User: The target is a bacterial DUF3768 domain-containing protein: MSGQNQATDEASHTARVRELNDAFRKAPHARGKFCLTRGIAAMPMSTQLAILHRVMTFDAFTEDNDPYQEHNFGGFEYSDQKMFWKIDYYDRACEYGSDDPSDPTQTTRVMTIMLASEY

The starting minibinder is: QLQFFNEEDGGFVFNPNSKSPTNLIFKAAFAIMFALAAFVDSVKKALGADGDDEESKKILKKVEKKVLKLENLAKEILKQ

Predicted starting complex, target first:
């Protein structure tokens, strides 16, 4: 009966989450927490910066790798190594998951860049 | 997940208030990459404006200022 209204509300929620994730990925230092796993941090600094640039400019989302269209996970190859990045949604205390990732006042976003083997 | 926040395991956690060399490099890299996005937007507006009005002159001044910022940040990164 109200499936169209529910689908529209879900599409609006998803679009807001995606917008926040895209903004965060393009400026992780200003909009949340940013970290690298051991495998990434062990690479030469120039390689780490190239990987960061690839994440900040990432746009290769597909239905297969981003089925919920939130833009919260991605992968790419660099120097024949497969890498992943992800965005996790925590509450402001970083103790539990956020109750509403579309609301930045109650959400802390954490970006992690890793080797696929560290996932 | 807390494993990725723990620098004791060899990872890196960005801290905007830290003066460690690695943290300063990432801080500069973020600033350069953000300024490049703003530069592209400014160039698009200047080319689309195609005029000598005050708005176009403001855009050109912003582009010139951002180019200088990028040069300084690049020099800072190259120093290590």

All structures and outcomes here are predicted, with no binding measurements involved.

Does the design with F5L and F14N lose or gain affinity relative to the start?

Reply: It loses predicted affinity, so the start remains the incumbent, the best design so far. Binder loop residue F14 lies against target H29 and F34 and shares a backbone hydrogen bond with the latter, while binder F5 has no steady partner. The variant cannot be placed reliably, and neither substitution is isolated.

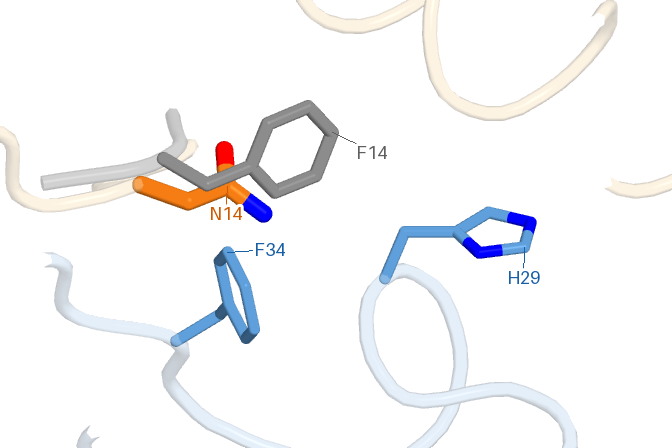
F14N beside target H29 and F34, with the old side chain gray, the new one orange and target residues blue. Each close-up shows one of several predicted models, with close polar atoms joined by dashes; a bond that most other predictions lack is treated as absent in the text.

User: Is the design with F5I and F14Q worse at binding than the incumbent?

Reply: Yes, it is predicted to be worse, with no dependable pose. Again a polar amide replaces the ring at binder position 14, which may deprive target H29 and F34 of an aromatic partner, although position 5 changes too.

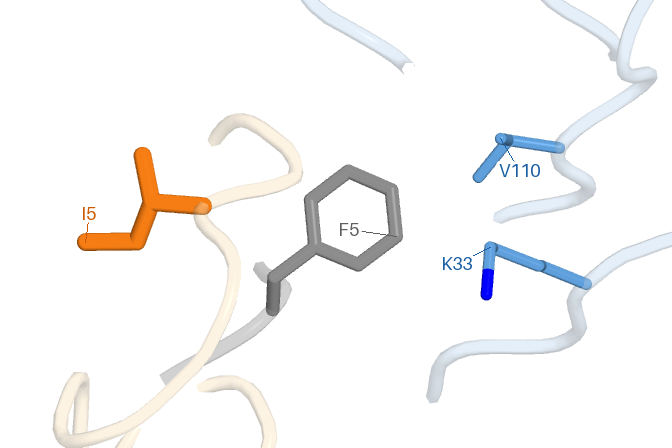
F5I with target K33 and V110.

User: Would F5L with I25V bind less well?

Reply: No, about as well in the predictions, so the incumbent stays. Binder L5 reaches target C35 and T37, and binder E71 meets target H53. In the first helix, the shorter V25 keeps target M45 but loses L49. These changes may offset each other. Since F5L is tolerated here, F14N is the likelier cause of the earlier loss.

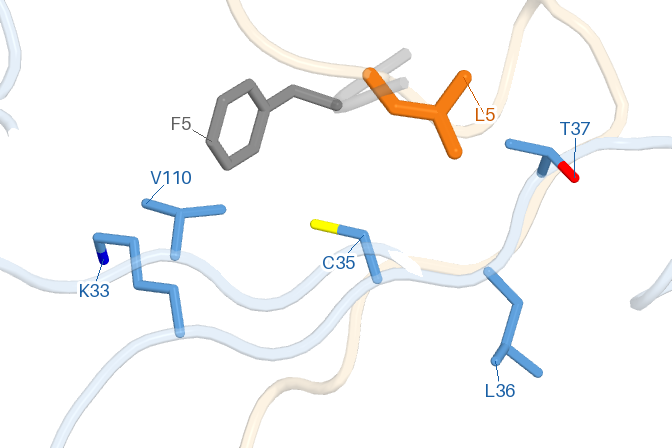
F5L with target K33, C35, L36, T37 and V110.

User: Is a design with G11I, F12V and F30M worth synthesizing for tighter binding?

Reply: No, it is expected to bind worse. In the incumbent, G11 grazes the target, F12 packs and pairs backbones with target L36, and F30 sits among target P28, H29, F34, L52 and M56. The variant's placement is uncertain. Removing both rings plausibly costs packing, but the effects cannot be separated.

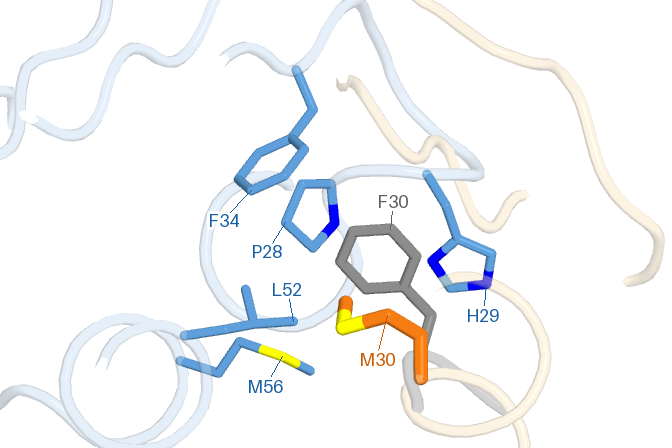
F30M overlaid on the earlier pose, with target P28, H29, F34, L52 and M56.

User: Does F12E with V13L lose or gain affinity?

Reply: It loses computed affinity. Binder F12 and V13 normally rest on target L36 and C35, respectively, and no clear binding mode emerges after the substitutions. A charged glutamate may suit that nonpolar patch poorly, though V13L could contribute.

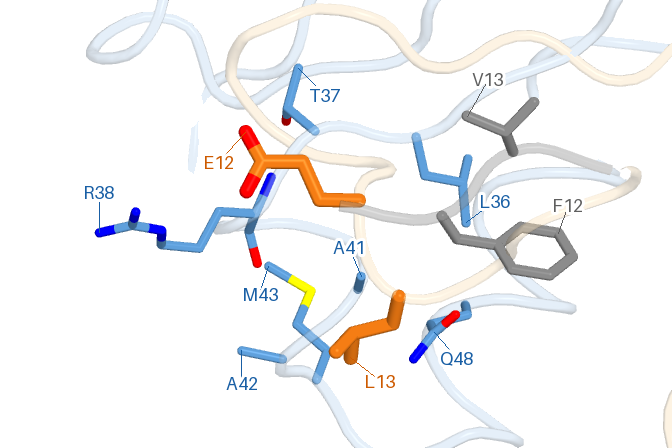
V13L and F12E overlaid on the earlier pose, near target L36, T37, R38 and A41.

User: Is the design with G11P, F12V and F26L a worse binder?

Reply: Yes, it is modelled as worse, without a reliable pose. Binder F26, on the first helix, ordinarily nestles among target F34, L36, M45, L49 and L52. Shrinking it and binder F12 could leave this hydrophobic surface poorly covered, and proline may also distort the loop.

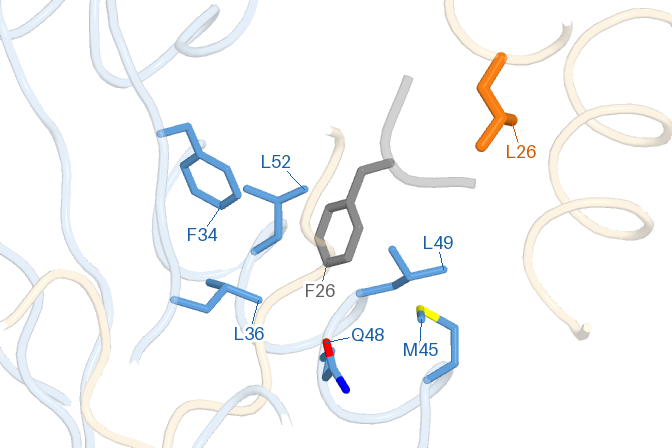
F26L overlaid on the earlier pose, with target F34, L36, M45, L49 and L52.

User: Would M33R bind less well?

Reply: Yes, less well by prediction. Binder M33 leans from the first helix onto target L52, H53 and M56, whereas the arginine variant has no trustworthy placement. This largely nonpolar patch probably disfavors a charge.

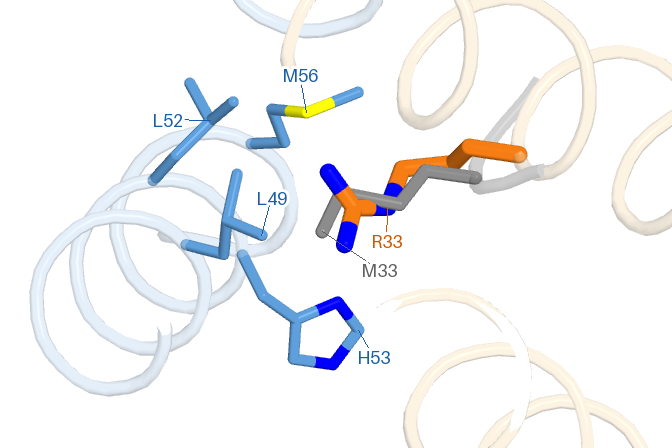
M33R with target L49, L52, H53 and M56.

User: Is a design with T22R, F34S and K79G worth making for tighter binding?

Reply: Yes, likely: it is predicted to bind better and becomes the incumbent, carrying all three forward. Where binder T22 only brushes target M45, R22 lies along it and hydrogen-bonds to target Q48 and the A41 backbone. Binder S34 trades a marginal contact with target A27 for a hydrogen bond to the target K26 backbone, and binder G79 skims target S46. The new bonds may explain the gain, but no substitution earns sole credit.

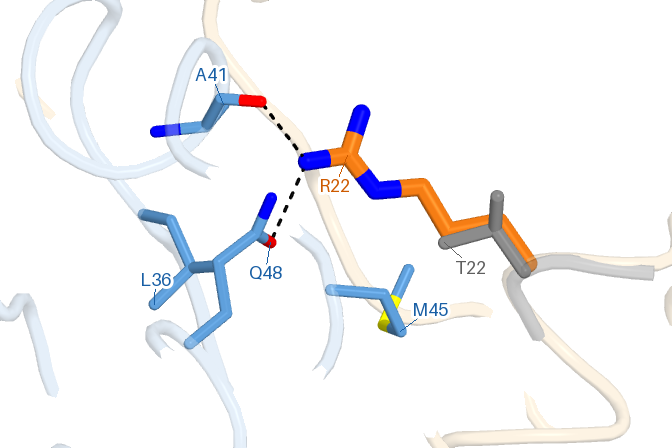
T22R with target L36, A41, M45 and Q48.

User: Does combining D9N, F12A and F30V lose or gain affinity?

Reply: It loses a great deal of predicted affinity, and its pose is unresolved. The incumbent's D9 hardly reaches target R38, while its F12 covers target L36 and its F30 covers target P28, H29, F34 and L52. Losing those rings seems the likelier cause.

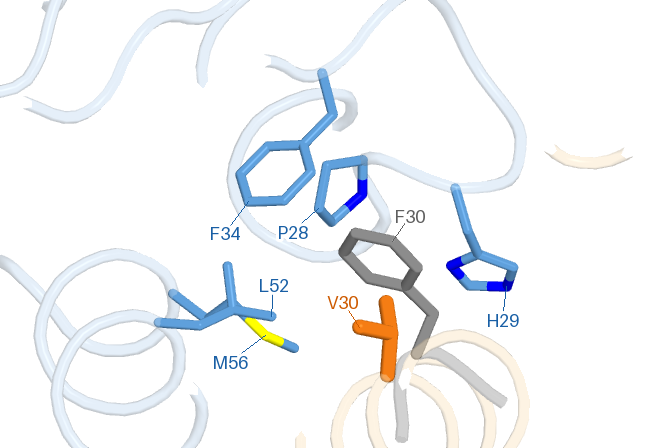
F30V with target P28, H29, F34, L52 and M56.

User: Is A29I worse at binding than the incumbent?

Reply: Yes, far worse in the predictions. Binder A29, in the first helix, has only a glancing contact with target L49. The variant cannot be positioned with confidence, so contacts do not explain the drop. Isoleucine branches close to the backbone, which might fit badly here.

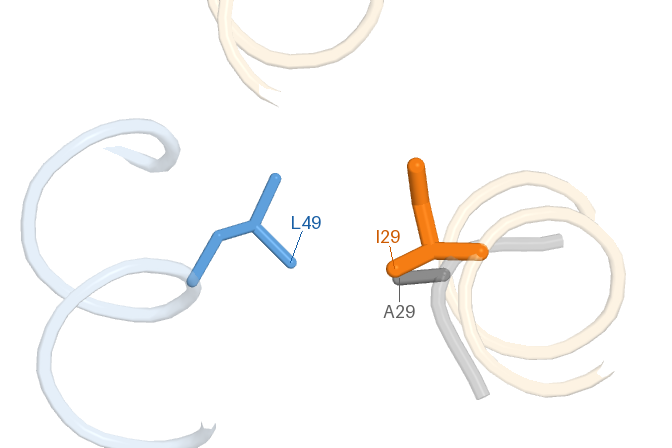
A29I with target L49.

User: Would F14Y bind less well?

Reply: No, it is expected to bind about as well, and the incumbent stays. Tyrosine preserves the packing against target H29 and F34 and the backbone hydrogen bond, although binder M33 loses target L49. Either aromatic ring appears to serve.

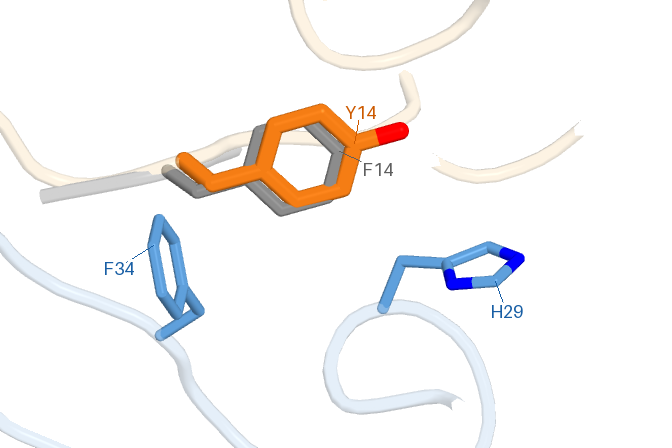
F14Y with target H29 and F34.

User: Is F4Y worth synthesizing for tighter binding?

Reply: Probably not; computed binding looks unchanged, so it is not kept. This binder loop residue moves from target T37 and T112 to target K33, C35 and V110, apparently exchanging one patch for a comparable one.

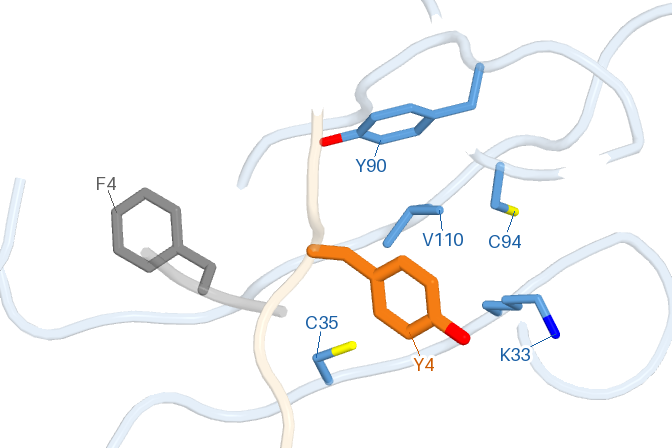
F4Y with target K33, C35, Y90 and V110, the old binder overlaid on the new pose.

User: Does G10A lose or gain affinity?

Reply: Neither, by prediction, and the incumbent stands. The loop residue's faint contacts shift from target R38 and A41 to C35, L36 and R38. Binder F5 gains packing with target Y90, and binder E8 and G11 gain backbone hydrogen bonds to target R38 and L36, respectively. These additions bring no evident benefit.

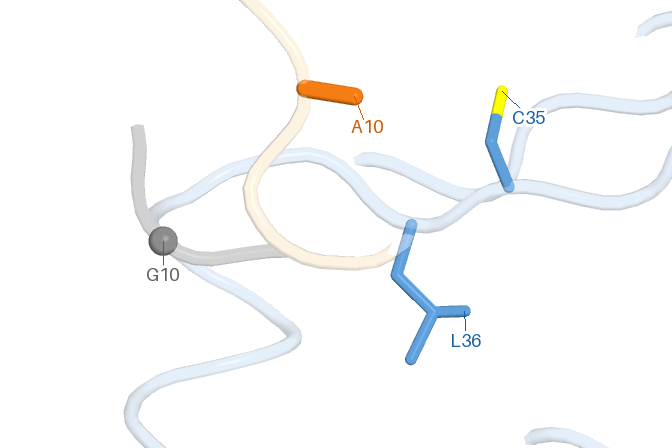
G10A with target C35 and L36, the old binder overlaid on the new pose.

User: Is K75I worse at binding?

Reply: No, it is predicted to be far better and becomes the incumbent. On the binder's second helix, K75 scarcely meets target A50, but I75 settles against target S46, L49, A50 and H53. A compact hydrophobic side chain probably suits this helical face better than charged lysine, even though binder M33 loses target L49.

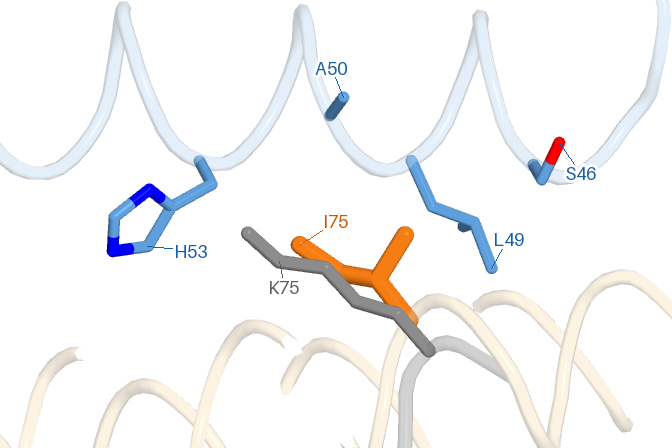
K75I with target S46, L49, A50 and H53.

User: Would Q3N with F5P bind less well?

Reply: No, modelled binding is about the same, and neither is kept. Binder position 3 has no steady target partner either way. Unlike the incumbent's F5, P5 rests on target C35, L36, T37 and T112, so extra loop contacts again offer no clear advantage.

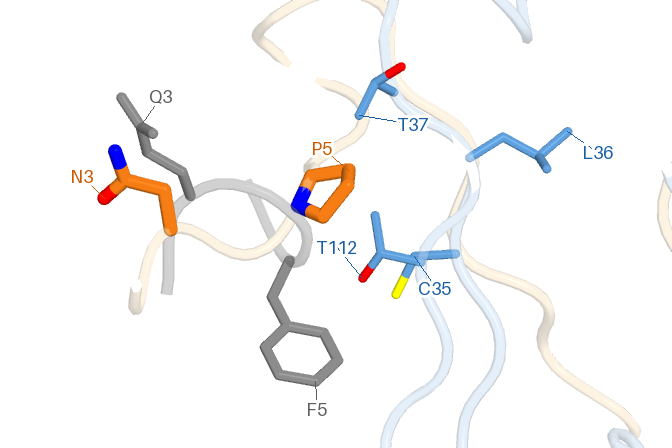
F5P and Q3N with target C35, L36, T37 and T112, the old binder overlaid on the new pose.

User: Is a design with G10A, F26L and G79S worth making for tighter binding?

Reply: No, it is predicted to bind worse. Binder L26 only grazes target L49 and L52, giving up the broad packing of F26. Binder S79 hydrogen-bonds to the target S46 backbone, but binder I75 loses target S46, A50 and H53. G10A, neutral alone earlier, brings the same loop contacts as before. Lost hydrophobic packing probably outweighs the gains, though F26L and G79S are not separated.

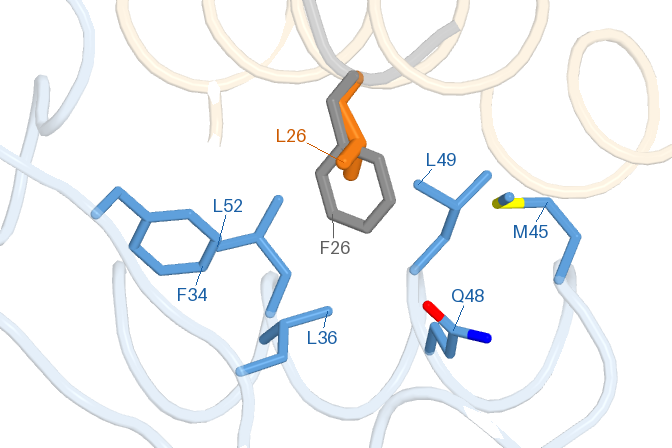
F26L with target F34, L36, M45, L49 and L52.

User: Does combining G11N, I25W and F26V lose or gain affinity?

Reply: It loses heavily in predicted affinity. Binder N11 gains contact with target T37 and a hydrogen bond to the target R38 backbone. However, binder positions 25 and 26 lose all steady contact, including target M45 and L49, and binder R22 loses its bond to target A41. Tryptophan may be too bulky, valine too small, or both.

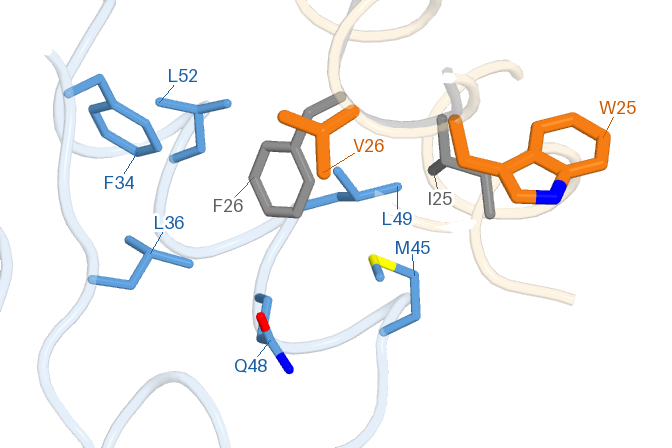
F26V and I25W with target F34, L36, M45, L49 and L52.

User: Is F14Y with A29F worse at binding?

Reply: No, it is predicted to be better, and both enter the incumbent. Binder Y14 keeps the contacts of F14. Where A29 merely skims the surface, F29 packs against target L49, L52 and H53, while binder M33 gives up target H53. F14Y alone is neutral in an earlier background, so A29F probably supplies the gain. Set beside A29I, this suggests that shape matters more than size here.

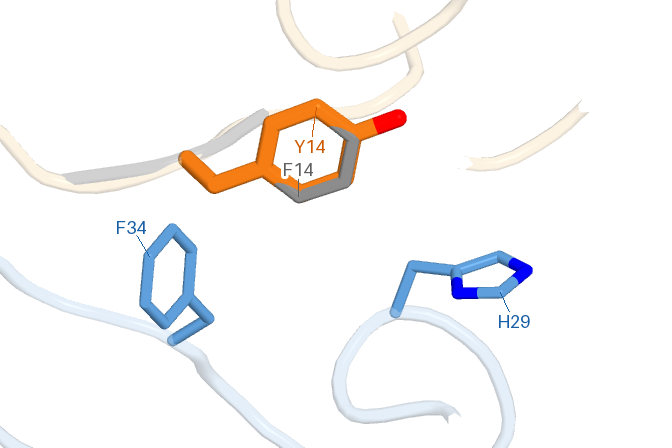
F14Y with target H29 and F34.

User: Which design is best overall?

Reply: The design carrying F14Y, T22R, A29F, F34S, K75I and K79G has a confidently modelled interface and is predicted to bind far better than the start: QLQFFNEEDGGFVYNPNSKSPRNLIFKAFFAIMSALAAFVDSVKKALGADGDDEESKKILKKVEKKVLKLENLAIEILGQ

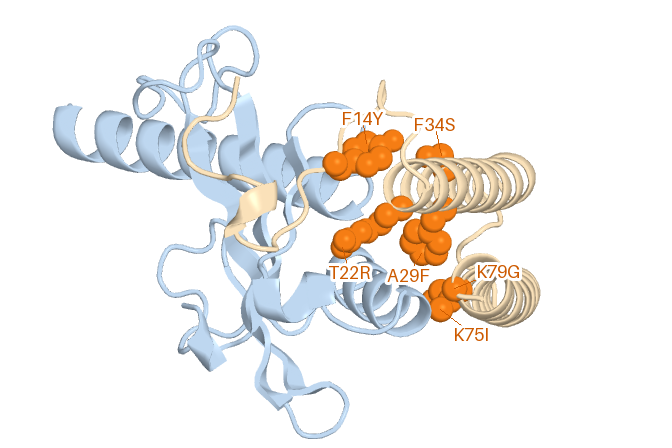
The final complex, target pale blue and binder pale orange, with side chains that differ from the start as orange spheres.

User: What does this target want from a binder?

Reply: The predictions favor a loop with aromatic residues at 12 and 14, pairing backbones with target L36 and F34. On the first helix, they favor phenylalanines at 26, 29 and 30, flanked by nonpolar I25 and M33, covering the surface around target F34, M45, L49 and L52. On the second, they favor hydrophobic I75 against target L49, A50 and H53. Binder R22 and S34 offer hydrogen bonds, though their support comes only jointly with G79.

The predictions disfavor arginine at binder position 33 and isoleucine at 29. Combined substitutions also argue against amides at 14 and removing the rings at 12, 26 or 30. Added contacts from changing positions 4, 5 or 10 bring little predicted benefit.